The starting design was a 76-residue minibinder that laid its first and third helices against NADH-quinone oxidoreductase from an Armatimonadota bacterium. All structures and binding outcomes here are computed predictions, with no experimental measurements behind them.

Target sequence, possibly a single domain of the protein: MINEELESAIRQNFPDAVEGSADCRGRLLLTVRADQIVPICRFAKEKLGFDFPDCITGVDTGQHLEVVYTLWSMDRRVELNLKVVVPYDNPVLDSVTCVWQGANWHEREVYDLFGIEFRNHPDLRRILLPEDFEGFPFRKDYTEID

Starting binder sequence: GRVLSEPEIRKLIVRAMRKFYRRVMSGDSDTEEDLEALKEEMEEVVKNTPEEYKDKFRRIFDRFFQFAKRYYERFR

On helix 1, binder V14, M17 and Y21 covered a hydrophobic patch formed by target F114, L129, F133, P137 and F138, while binder R10 and R15 paired with target D132 and E144. On helix 3, binder F64 and F67 rested against target L113, L128 and F138, and binder Y71 hydrogen-bonded to the backbone of target G58.

## Design 1: position 73

E73->R, late in helix 3, was predicted to boost binding. Neither residue held a steady target contact in this comparison, so the contacts did not explain the gain, although a positive charge may suit nearby target D54 better. This design became the current lead.

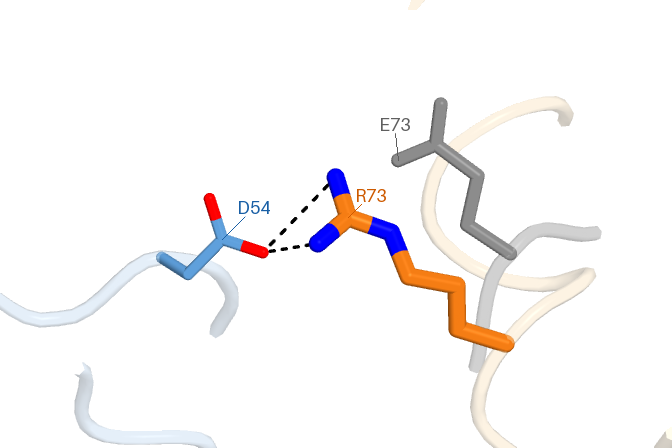
E73->R near target D54, with the old side chain in gray, the new one in orange and the target in blue. Here and below, any dashes link polar atoms that lie close in one sampled model; some don't hold up in repeat predictions, and the text doesn't count them.

## Design 2: position 76

R76->Q, at the binder's C-terminus, was predicted to be harmless. A backbone hydrogen bond to target R25 gave way to glancing contact with target R25 and R27, while binder M25 picked up target V59. With no net gain, the mutation was not kept.

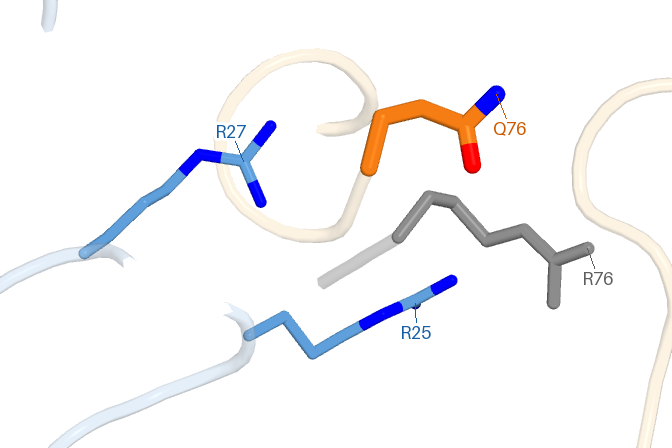
R76->Q beside target R25 and R27, with the old binder overlaid on the new pose.

## Design 3: position 21

Y21->K, in helix 1, was expected to reduce affinity sharply. The tyrosine had nestled against target F114 and F138, whereas the lysine design could not be placed reliably. Replacing an aromatic ring with an unpartnered charge probably suited this hydrophobic patch poorly.

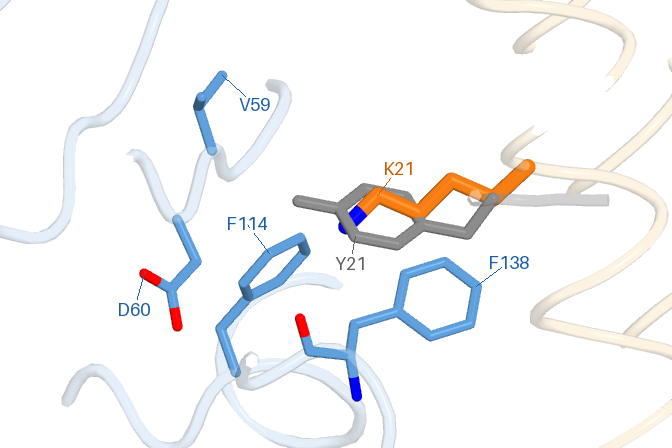
Y21->K with target V59, D60, F114 and F138.

## Design 4: positions 11 and 70

The K11->S/R70->E design was predicted to bind worse. Binder K11, in helix 1, had touched target E144, and binder R70, in helix 3, had formed a salt bridge with target E109. The new pose was uncertain. Repulsion between binder E70 and target E109 was a plausible cause, but neither mutation was tested alone.

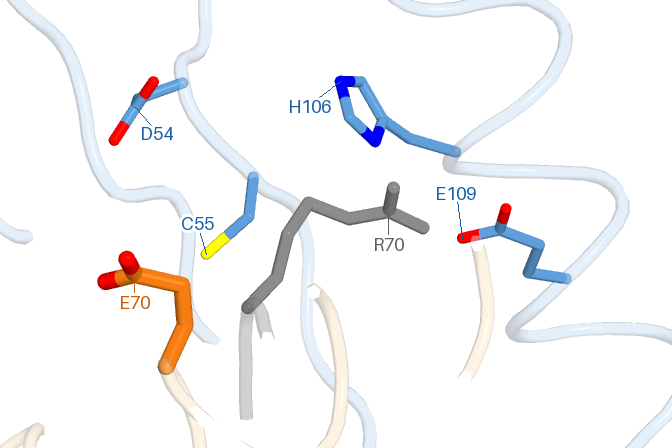
R70->E with target D54, C55, H106 and E109.

## Design 5: position 21

Y21->R was predicted to diminish binding. It removed the ring that had met target F114 and F138, and no dependable pose emerged. The setback was smaller than with lysine, perhaps because arginine's flat guanidinium group can partly imitate a ring.

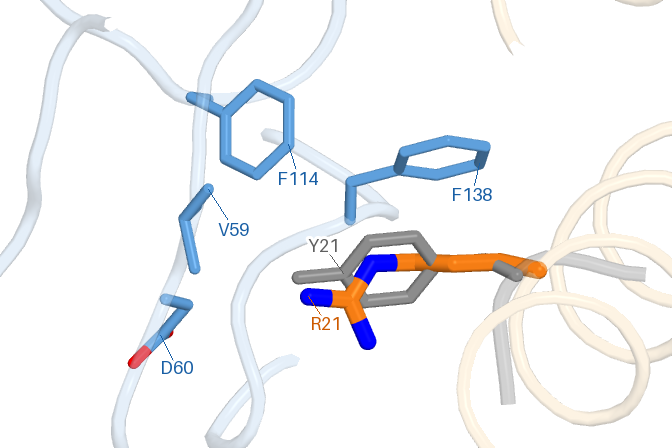
Y21->R with target V59, D60, F114 and F138.

## Design 6: position 10

R10->Y, in helix 1, was expected to enhance affinity. A salt bridge to target D132 was exchanged for packing against target L129 and P130. Neighbouring contacts shifted too, with binder V14 reaching target L129 as binder M17 left it. Covering this nonpolar loop segment may have been worth more than the ion pair, and Y10 joined the current lead.

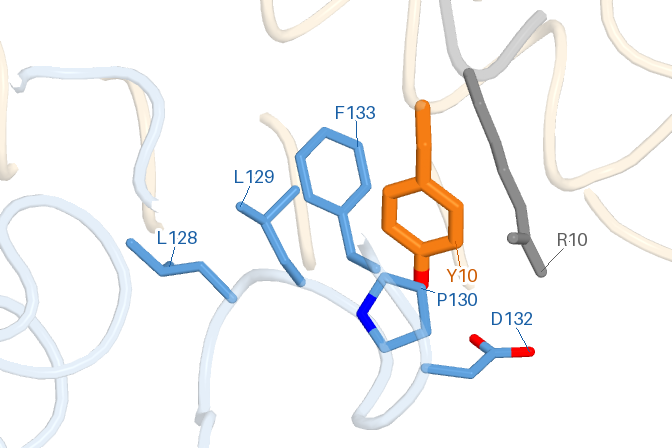
R10->Y beside target L129, P130 and D132.

## Design 7: positions 34, 60 and 70

Together, D34->L/I60->K/R70->N were predicted to be advantageous. Binder position 34, in helix 2, had no steady target contact before or after. In helix 3, I60 had only grazed target L128, whereas K60 hydrogen-bonded to its backbone. Binder N70 gave up the salt bridge to target E109, kept contact with target C55 and added T57. All three mutations were carried forward, though none could be credited individually.

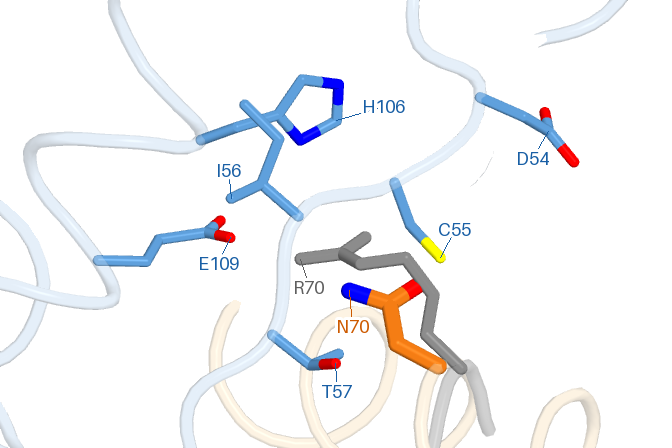
R70->N with target C55, T57 and E109.

## Design 8: position 14

V14->L, in helix 1, was predicted to be tolerated, without benefit. Leucine retained valine's packing against target L129, F133 and P137 but lost Y142. Elsewhere, binder R76 gained contacts with target R27 and E79, and binder N70 left target T57. The site apparently had room for a larger side chain, but the current lead kept valine.

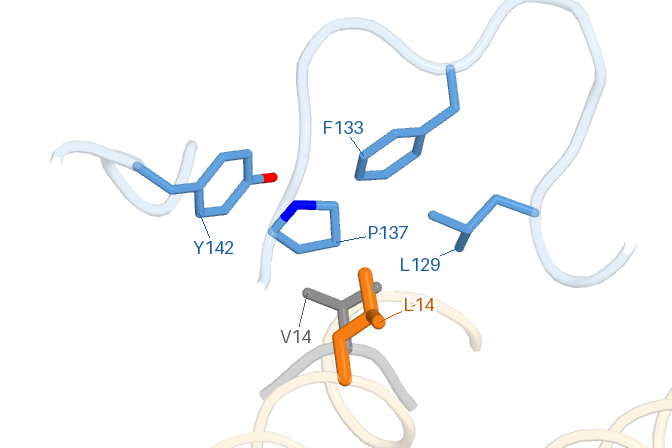
V14->L among target L129, F133, P137 and Y142.

## Design 9: positions 70 and 76

The N70->G/R76->Q design was predicted to bind better. Glycine only brushed target C55 and T57, where asparagine had packed, and Q76 lost the backbone hydrogen bond to target R25. Binder R74 also left target V68. These losses did not explain the improvement. R76->Q had been neutral alone, hinting at a role for glycine, but that was in an earlier background. Both mutations entered the current lead.

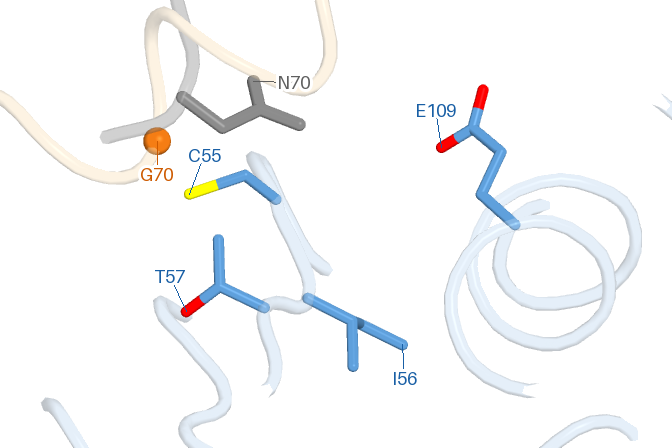
N70->G with target C55, I56, T57 and E109.

## Design 10: position 71

Y71->Q, in helix 3, was predicted to be severely damaging. Tyrosine had lain against target T57 and hydrogen-bonded to the backbone of target G58. Glutamine still touched T57 and formed hydrogen bonds with target I56 and T57, but binder R73 lost its links to target R27 and E79. The new bonds apparently could not replace the ring's bulk and reach.

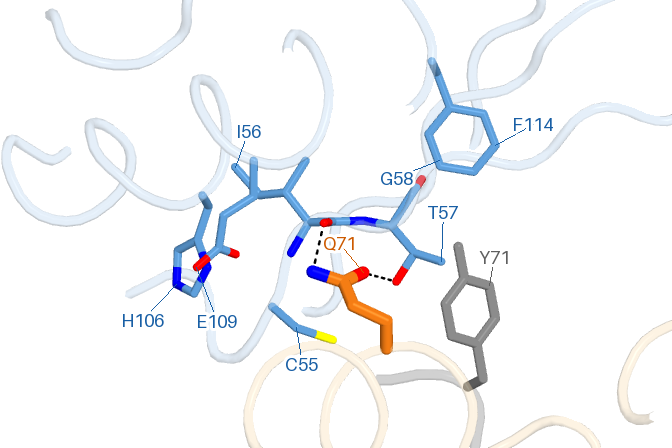
Y71->Q beside target I56, T57 and G58.

## Design 11: positions 17, 60 and 63

M17->Y/K60->R/R63->Y was expected to reduce affinity greatly. In helix 1, Y17 kept target F138 but lost L113. In helix 3, R60 still bonded to the target backbone at L128 but no longer at I127, and Y63 kept target W105 and L128 while losing E109 and I127. Each replacement seemed to fit less completely, so the blame could not be assigned to one.

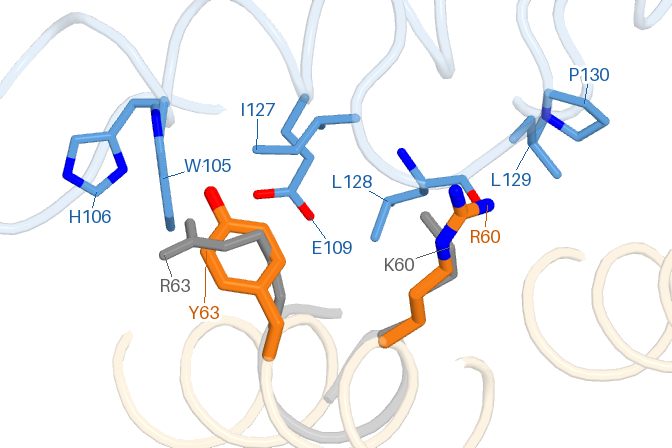
K60->R/R63->Y with target W105, E109, I127 and L128.

## Design 12: positions 21, 25 and 74

Y21->K/M25->E/R74->L was predicted to be harmless overall. Binder K21 kept target F138, lost target F114 and the backbone bond to D60, and sat near the like charge of target K140. Binder E25 formed a salt bridge with that lysine, whereas M25 had merely skimmed target V59. In the binder's tail, L74 packed against target T57 and V68, where R74 had held no steady contact. Gains may have offset losses, and the current lead stood.

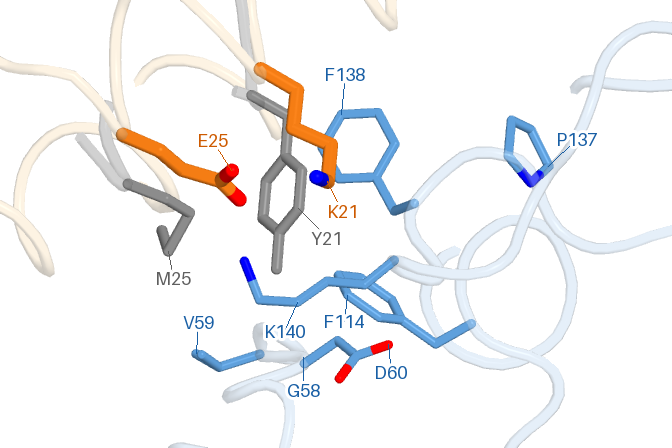
Y21->K/M25->E with target D60, F114, F138 and K140.

## Design 13: positions 21 and 25

Y21->K/M25->E was likewise predicted to be tolerated, so L74 had not been needed for the balance. Binder K21 again touched target F138, and binder E25 again paired with target K140. The glutamate may have eased the cost of the lysine, although the current lead had changed since Y21->K was tried alone. The pair was not adopted.

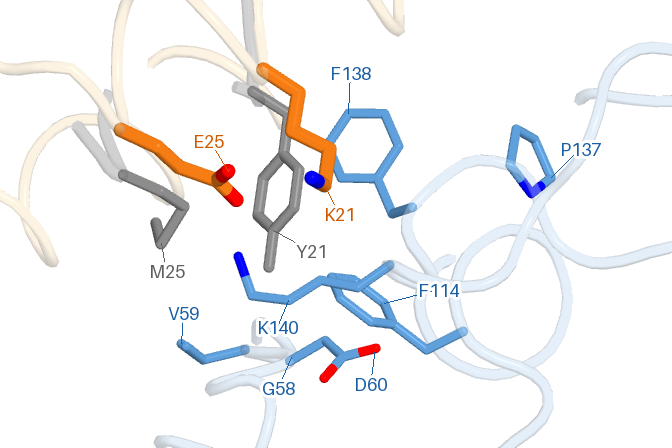
Y21->K/M25->E near target V59, F138 and K140.

## Design 14: position 7

P7->S, early in helix 1, was expected to leave affinity about the same. Neither residue engaged the target steadily, and proline stayed.

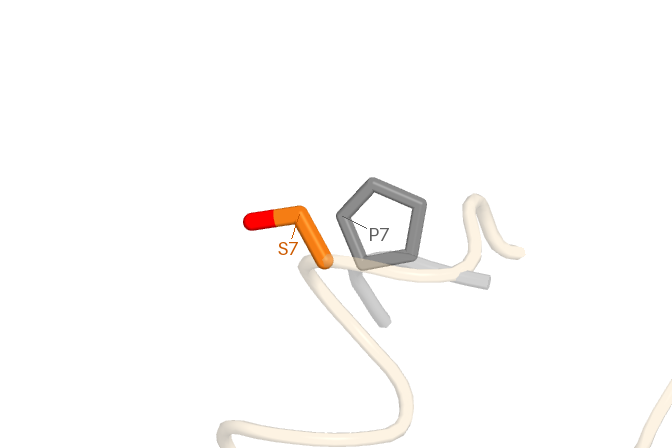
P7->S, with no target residue close enough to draw.

## Design 15: position 59

Reversing a helix 3 charge with R59->E was predicted to be harmless. Neither side chain had a lasting target partner, which probably explained the indifference. Arginine was retained.

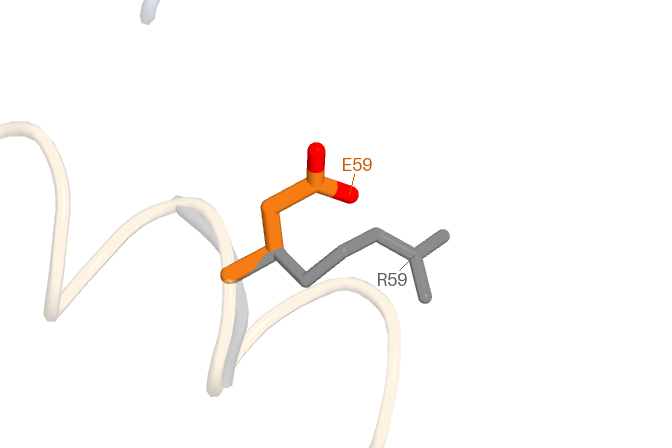
R59->E, with no target residue within drawing range.

## Design 16: positions 21, 65 and 75

Y21->K/F65->H/F75->Y was predicted to be harmful. Binder K21 again kept target F138 while losing F114 and D60, this time without binder E25 alongside. Position 65, in helix 3, made no steady target contact either way. In the tail, F75 had packed against target L29 and N81, but Y75 only grazed target V59. Any of the three mutations could have contributed.

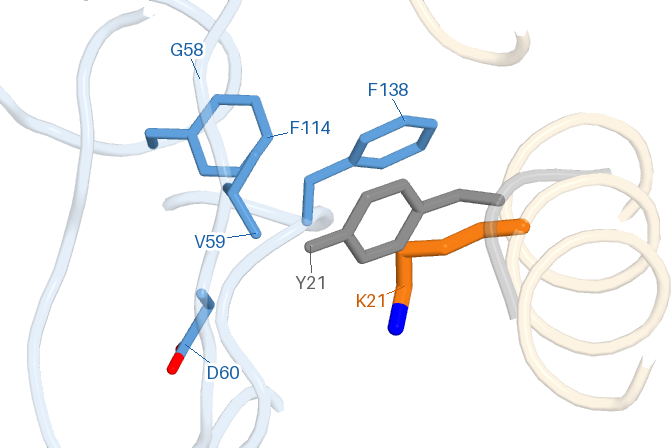
Y21->K with target G58, V59, D60, F114 and F138.

## Design 17: positions 10, 15 and 64

Y10->E/R15->G/F64->M was predicted to diminish binding. Binder E10 kept target P130 but lost L129, and binder G15 could not form the salt bridge to target E144. Binder M64 reached only target L128, where phenylalanine had also met L113 and F138. Thinner hydrophobic packing, the missing ion pair and glycine's tendency to loosen helices may all have mattered.

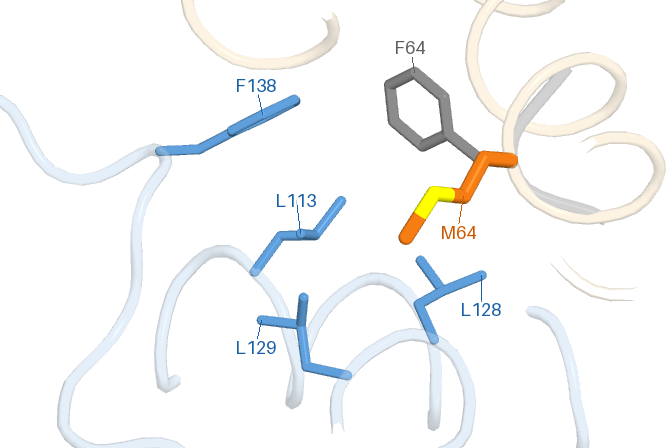
F64->M among target L113, L128, L129 and F138.

## Design 18: position 40

E40->R, in helix 2, was predicted to be tolerated. Neither residue contacted the target steadily, and although binder R73 lost its backbone hydrogen bond to target R27, little changed overall. The mutation was not kept.

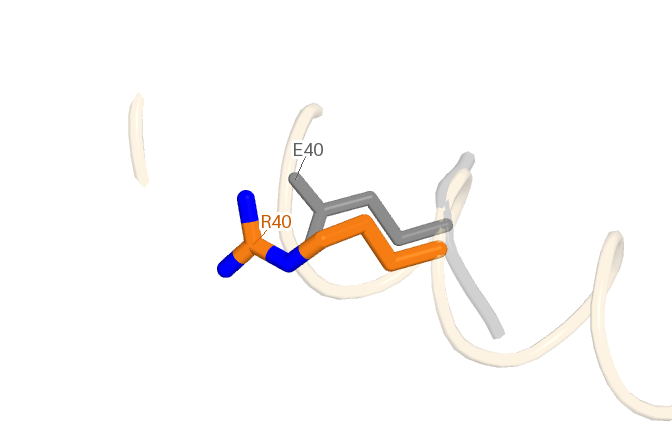
E40->R, with no target residue near enough to show.

## Design 19: position 18

R18->L, in helix 1, was expected to have little effect on affinity. Leucine preserved packing against target F138 and Y142 but lost target P137, including the backbone hydrogen bond. New hydrogen bonds from binder R22 and R74 to target Y142 and T57, respectively, may have compensated. The current lead kept arginine.

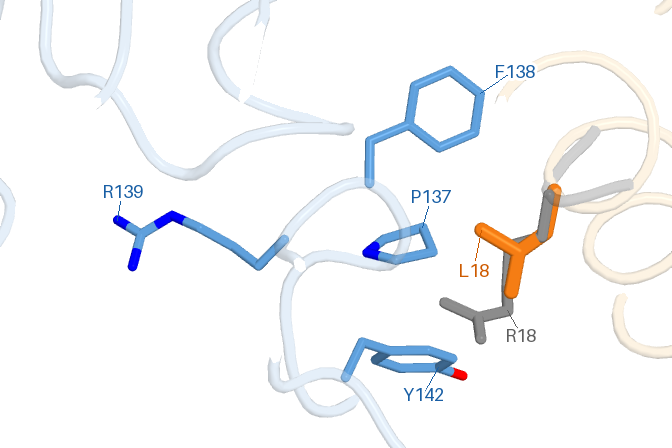
R18->L with target P137, F138, R139 and Y142.

## The final design and the target's preferences

Design 9 was the best overall and was predicted to bind far better than the start. Its net mutations were R10->Y/D34->L/I60->K/R70->G/E73->R/R76->Q, and its interface was modelled with confidence.

Final binder sequence: GRVLSEPEIYKLIVRAMRKFYRRVMSGDSDTEELLEALKEEMEEVVKNTPEEYKDKFRRKFDRFFQFAKGYYRRFQ

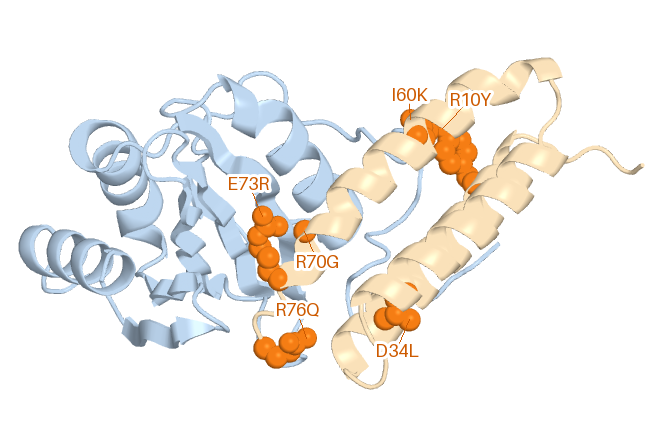
The final complex, with the target in pale blue, the binder in pale orange and side chains that differ from the start as orange spheres.

The predictions favored a hydrophobic, largely aromatic binder face. On helix 1, Y10 covered target L129 and P130, Y21 met target F114 and F138, and position 14 accepted valine or leucine. Binder M17, F64 and F67 gathered around target L113, while binder Y71 reached target T57 and G58, and binder F75 lay on target L29 and N81. Single mutations supported the tyrosines at 10, 21 and 71 most directly.

Around that face, the predictions favored positive side chains with suitable partners: binder R73 near target D54 and E79 and, on evidence from combined mutations only, binder R15 at target E144 and binder K60 and R63 along target I127 and L128. Binder position 70 did well with a small, neutral residue and needed no salt bridge.

The predictions argued against glutamine at binder position 71, a positive charge at 21 without an acidic neighbour and, less certainly, glutamate at 10 or 70.